The target was an Arc family DNA-binding protein from Xanthomonas.

Target sequence: MTIDPQFKLRLPSDLKARLEVIAAREKKSLTAVIVQRLEESFPSLLAEMIATREAELRAIAGDLAVTRKRIADIEDVLAAGGLSGPARRELGEELESMRELLKLREFLESYCQKQLDDLVHWLSGDKAAKA

Starting minibinder sequence: GEEEEEEEVDKKVRELEEEKKKLQEKVEKEVENGEEIDVEEVLEKLAEIVDKLDEIKKNNPPFFIILQKVGPILIQVIKEIIDLYLEYMRLKRR

All structures, and the effect of every substitution, were predicted by computation rather than measured.

## Mutant 1: Met89

With arginine in place of Met89, the binder underperformed its parent in silico. The methionine, on helix 3, had rested against Ser97, Met98 and Leu101 of the target, whereas arginine reached only Ser97. The binder's Lys92 also lost its hydrogen bond to that serine, although Tyr85 gained one to the serine's backbone. A charged side chain was probably a poor cover for this largely nonpolar patch.

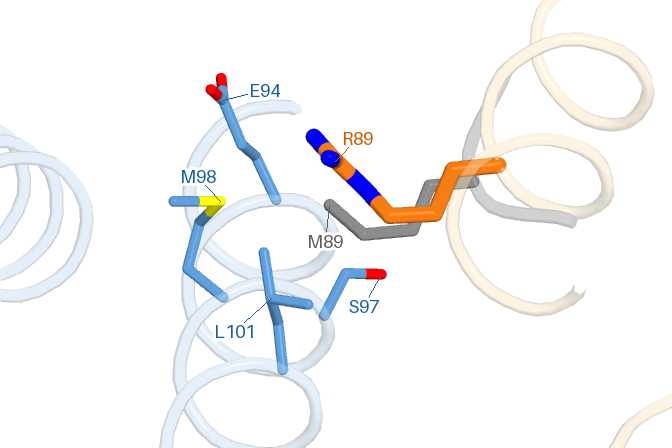
Arginine (orange) in place of Met89 (gray), with target residues Glu94, Ser97, Met98 and Leu101 in blue. Only one of the repeated predictions is pictured each time, with dashes for its possible hydrogen bonds; the text goes by what most predictions agree on, which may be fewer bonds.

## Mutant 2: Leu46

Tyrosine in place of Leu46, on binder helix 2, was computed to be strongly unfavorable. Leucine had packed against the target's Phe107, but tyrosine found no lasting partner. The damage spread, as binder Leu43 left target Lys103, binder Val50 left Phe107, and binder Tyr85 lost its hydrogen bond to target Glu100. The bulkier ring may not have fitted without displacing its neighbors.

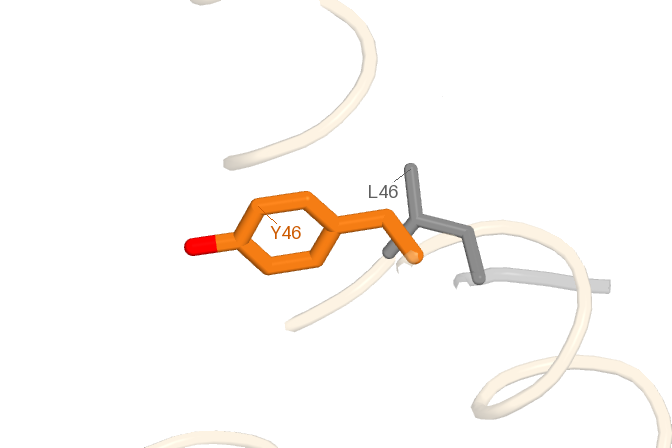
Tyrosine in place of Leu46, with the parent superimposed on the mutant's pose.

## Mutant 3: Leu43

The mutant with alanine in place of Leu43 underperformed by a wide margin in silico. From helix 2, leucine had touched the target's Lys103, Leu104 and Phe107, and alanine held on to none of them. A methyl group was presumably too small to fill the space between the helices.

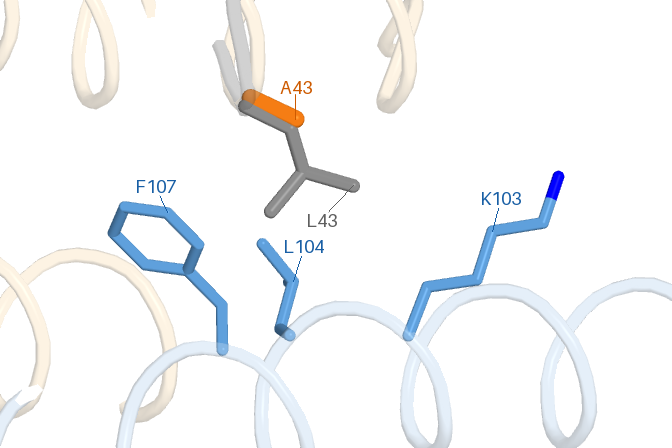
Alanine in place of Leu43, beside target Lys103, Leu104 and Phe107.

## Mutant 4: Lys69

Glutamine in place of Lys69, on binder helix 3, was computed to be favorable, and this mutant became the parent. The substitution removed a positive charge while keeping a polar side chain. Neither residue made a persistent contact with the target, so the contacts did not explain the gain.

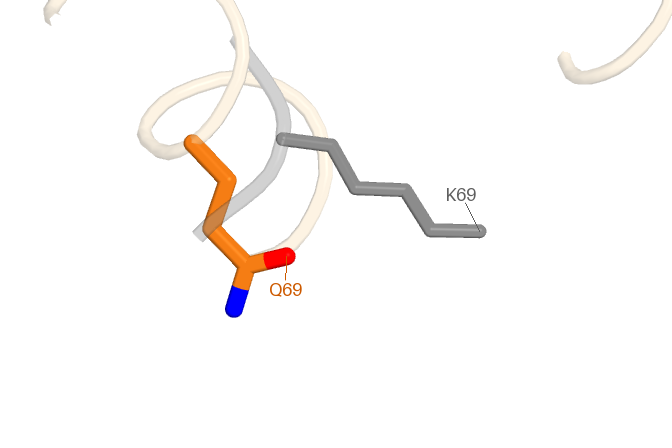
Glutamine in place of the binder's Lys69.

## Mutant 5: Leu86

Methionine in place of Leu86 made little computed difference and was not kept. Both side chains lay against the target's Leu101, and the binder's neighboring Tyr85 picked up a contact with target Ser97. Two nonpolar residues of similar size appeared to serve equally well at this point on helix 3.

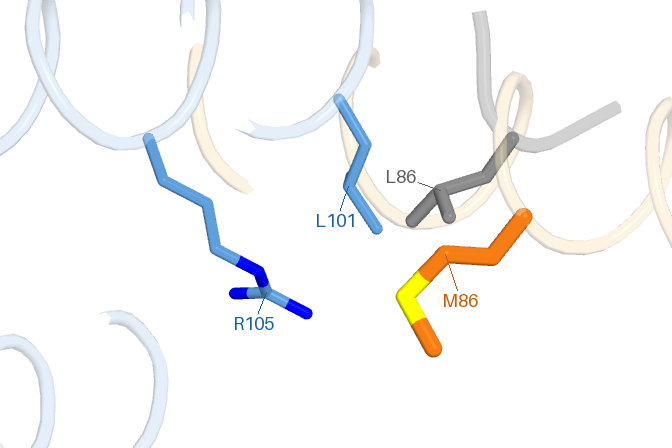
Methionine in place of Leu86, with target Leu101 and Arg105.

## Mutant 6: Glu17

Putting leucine in place of Glu17 left the binder level with its parent in silico. This helix 1 position had no stable contact with the target before or after, which may be why trading a charge for a hydrocarbon mattered so little. Glutamate stayed.

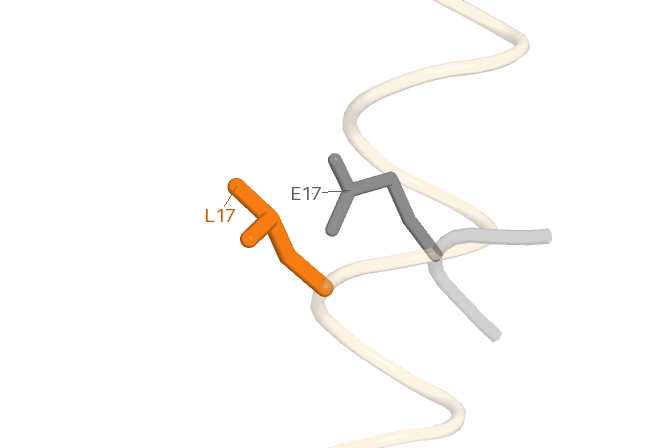
Leucine in place of the binder's Glu17.

## Mutant 7: Leu43

Methionine in place of Leu43 was computed to be neutral and was not adopted. It kept leucine's contact with target Lys103 but not those with Leu104 and Phe107. Elsewhere, binder Pro72 met target Arg53, while binder Val50 parted from Phe107. Taken with the alanine mutant, this suggested that position 43 needed nonpolar bulk more than leucine's exact contacts.

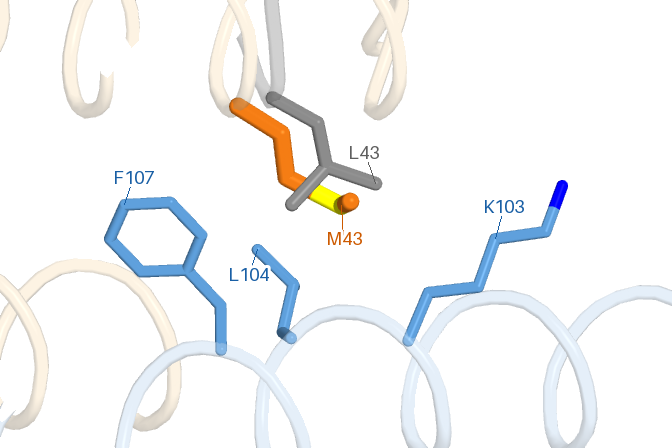
Methionine in place of Leu43, near target Lys103, Leu104 and Phe107.

## Mutant 8: Ile82

Glutamate in place of Ile82, on helix 3, was computed to be unfavorable. Isoleucine had nestled among the target's Leu104, Arg105 and Leu108. Glutamate formed a salt bridge with Arg105, but it gave up the leucines and came close to the like charge of target Asp63. Binder Ile78 also lost touch with target Tyr111, and binder Lys79 lost its salt bridge to target Glu56. The new ion pair seemingly could not repay the lost packing and the nearby repulsion.

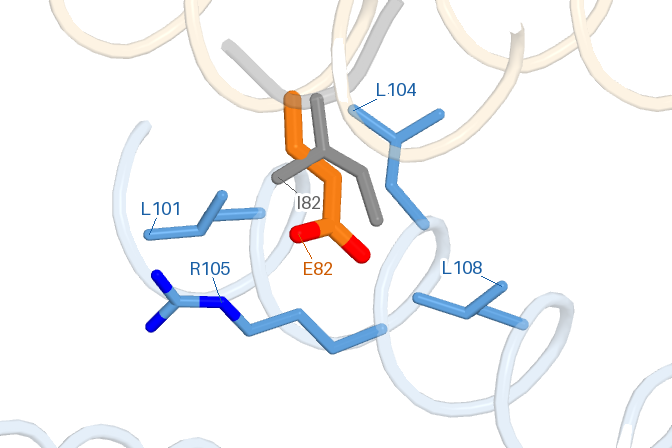
Glutamate in place of Ile82, among target Leu101, Leu104, Arg105 and Leu108.

## Mutant 9: Glu40

With aspartate in place of Glu40, the mutant roughly matched the parent in silico and was set aside. The shorter acid on helix 2 preserved the salt bridge to target Lys103, which the binder's Val39 now touched too, but it sat near the negative charge of target Glu100. These effects may have canceled, or each may have been small.

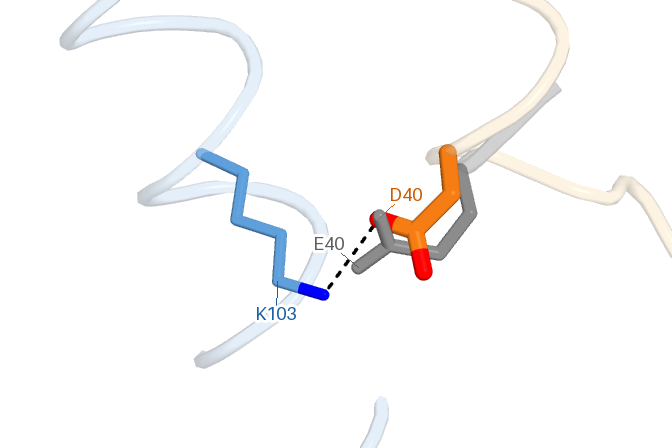
Aspartate in place of Glu40, with target Lys103.

## Mutant 10: Leu53

Phenylalanine in place of Leu53 had no appreciable computed effect, so the parent stood. Leucine, on helix 2, had only grazed the target's Tyr111, and the ring merely brushed Tyr111 and Gln115. The extra bulk apparently added little real packing.

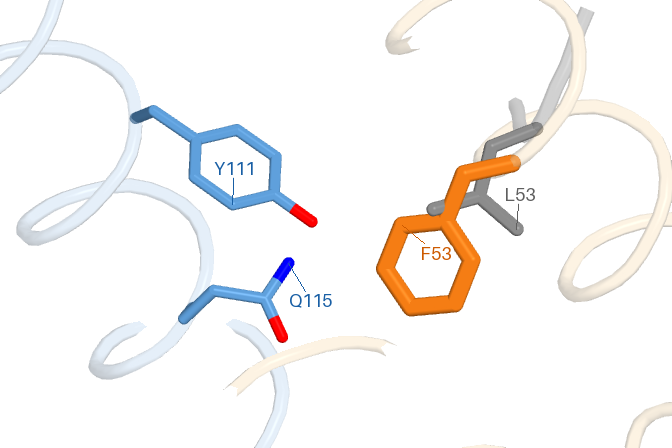
Phenylalanine in place of Leu53, near target Tyr111 and Gln115.

## Mutant 11: Glu40

A binder carrying tyrosine in place of Glu40 performed much like the parent in silico and did not replace it. The salt bridge to target Lys103 disappeared, and tyrosine made no sustained contact of its own. Since glutamate, aspartate and tyrosine all fared alike, that ion pair probably contributed little.

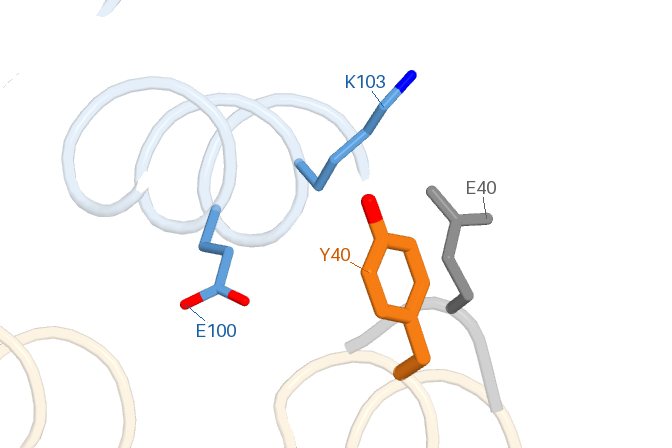
Tyrosine in place of Glu40, with target Glu100 and Lys103.

## Mutant 12: Asn59

Glutamate in place of Asn59, on binder helix 2, was computed to be neutral and was not carried forward. Neither side chain engaged the target steadily. The binder's Tyr85 again gained a contact with target Ser97, without evident benefit.

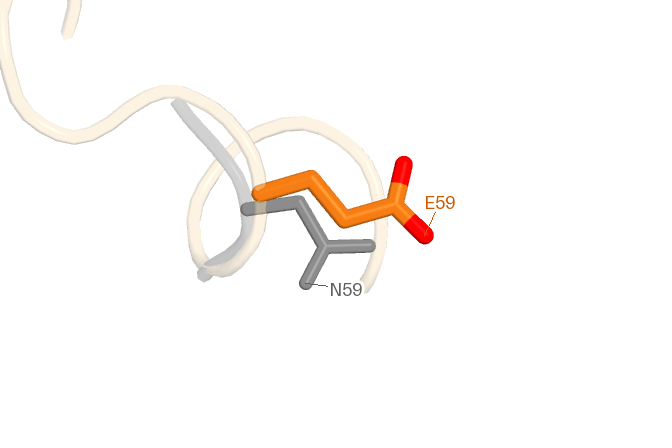
Glutamate in place of Asn59, with the parent overlaid on the mutant's pose.

## Mutant 13: Ile81

With proline in place of Ile81, the binder underperformed severely in silico. Only a glancing contact with target Leu104 was lost, which seemed too little to account for the result. Proline lacks the amide hydrogen needed for helical hydrogen bonding, so a likelier cause was disruption of helix 3, which carried much of the interface.

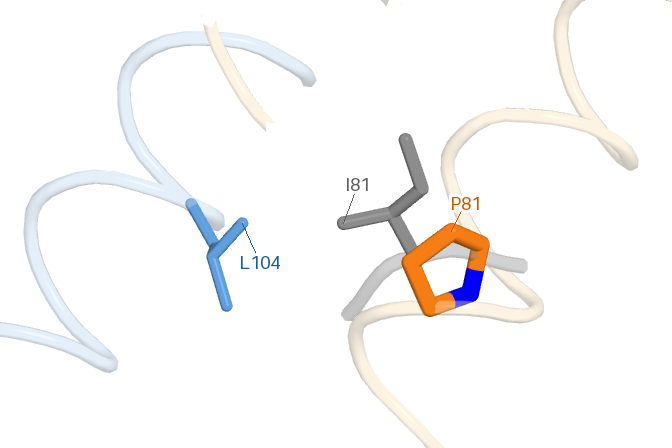
Proline in place of Ile81, beside target Leu104.

## Mutant 14: Ala47

Isoleucine in place of Ala47 left the computed outcome essentially unchanged, and alanine was retained. The larger helix 2 side chain turned a faint touch on target Phe107 into proper packing, but the binder's Val50 lost its hold on the same ring. One nonpolar contact may simply have replaced another.

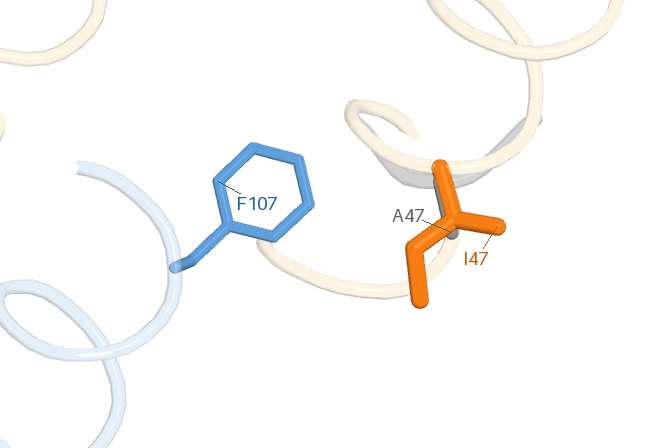
Isoleucine in place of Ala47, with target Phe107.

## Mutant 15: Lys79

The mutant with glycine in place of Lys79 was on a par with the parent in silico and was not kept. Lysine had formed a salt bridge with target Glu56 and leaned on Leu108, while glycine did neither. These contacts thus appeared dispensable, and helix 3 tolerated a residue that usually weakens helices.

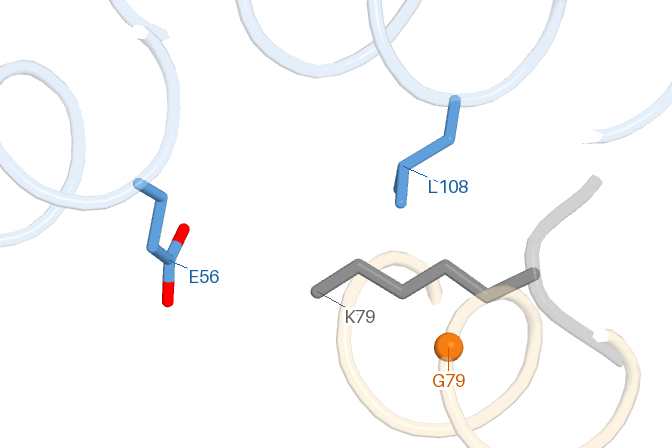
Glycine in place of Lys79, with target Glu56 and Leu108.

## Mutant 16: Lys20

With alanine in place of Lys20, the mutant outperformed its parent in silico and became the new parent. Neither residue at this helix 1 position was in regular contact with the target, though the binder's Asp54 now packed against its salt bridge partner, target Lys114. Alanine favors helices and might have steadied the fold, but the contacts offered no direct explanation.

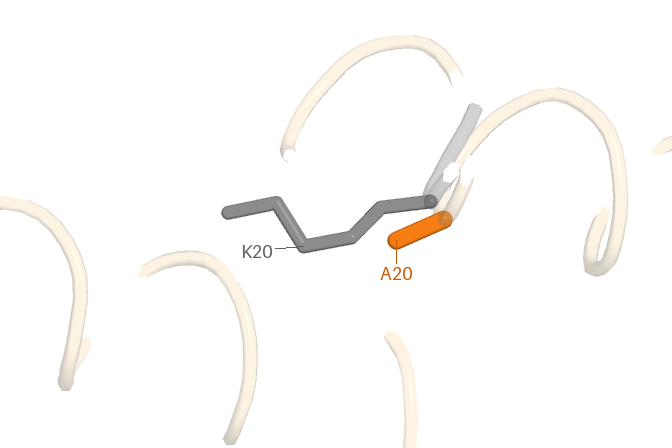
Alanine in place of the binder's Lys20.

## Mutant 17: Tyr85

Tryptophan in place of Tyr85 was computed to be neither favorable nor unfavorable, so tyrosine remained. From helix 3, either ring covered the target's Ser97, Glu100, Leu101 and Leu104. A hydrogen bond to the backbone of Ser97 replaced the one to Glu100, and binder Met89 lost contact with Leu101. Broad aromatic coverage probably mattered more than the particular hydrogen bond.

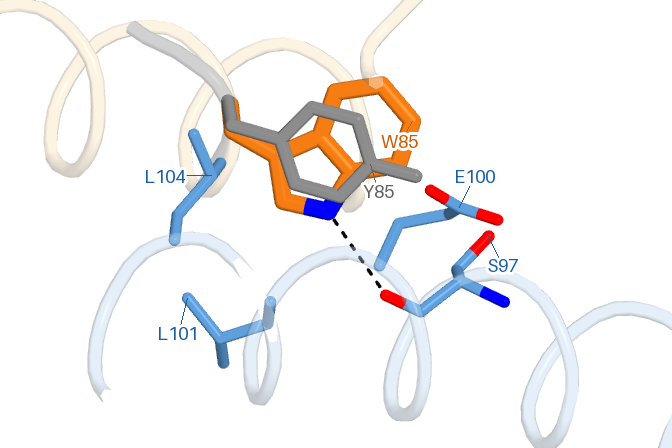
Tryptophan in place of Tyr85, with target Ser97, Glu100, Leu101 and Leu104.

## What the predictions favored

The best design was mutant 16, with glutamine in place of Lys69 and alanine in place of Lys20. It far outperformed the starting binder in silico and had a confidently predicted interface, although neither new residue steadily touched the target.

Final sequence: GEEEEEEEVDKKVRELEEEAKKLQEKVEKEVENGEEIDVEEVLEKLAEIVDKLDEIKKNNPPFFIILQQVGPILIQVIKEIIDLYLEYMRLKRR

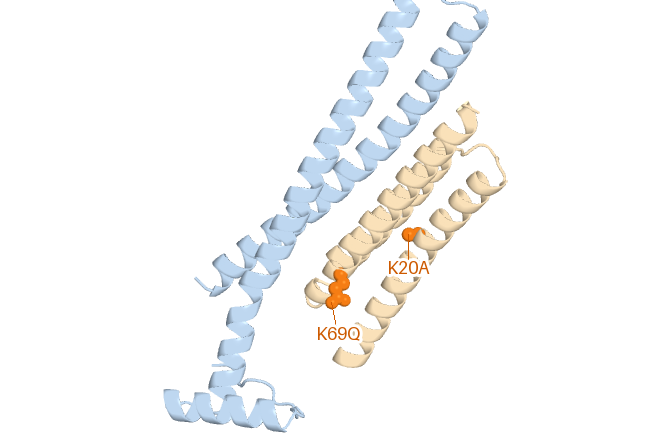
The final complex, with the target pale blue, the binder pale orange and the substituted side chains as orange spheres.

The predictions favored a nonpolar face built from binder helices 2 and 3. On helix 2, Val39, Leu43, Leu46, Ala47 and Val50 followed the target's Leu104, Phe107 and Tyr111. On helix 3, Leu74, Ile75, Ile78, Ile82, Tyr85, Leu86 and Met89 covered the target helix from Cys112 back to Ser97, while binder Phe64 and Ile65 met target Trp122. Binder Asp54, Lys57 and Arg93 added salt bridges that went untested, whereas those from positions 40 and 79 could each be removed at little computed cost.

For predicted binding, the preferred side chains were leucine or methionine at binder positions 43 and 86, leucine over tyrosine at 46, nonpolar residues at 82 and 89, and either tyrosine or tryptophan at 85. The changes to avoid were a very small residue at 43, a bulky ring at 46, a charge in the nonpolar sites at 82 or 89, and proline within helix 3.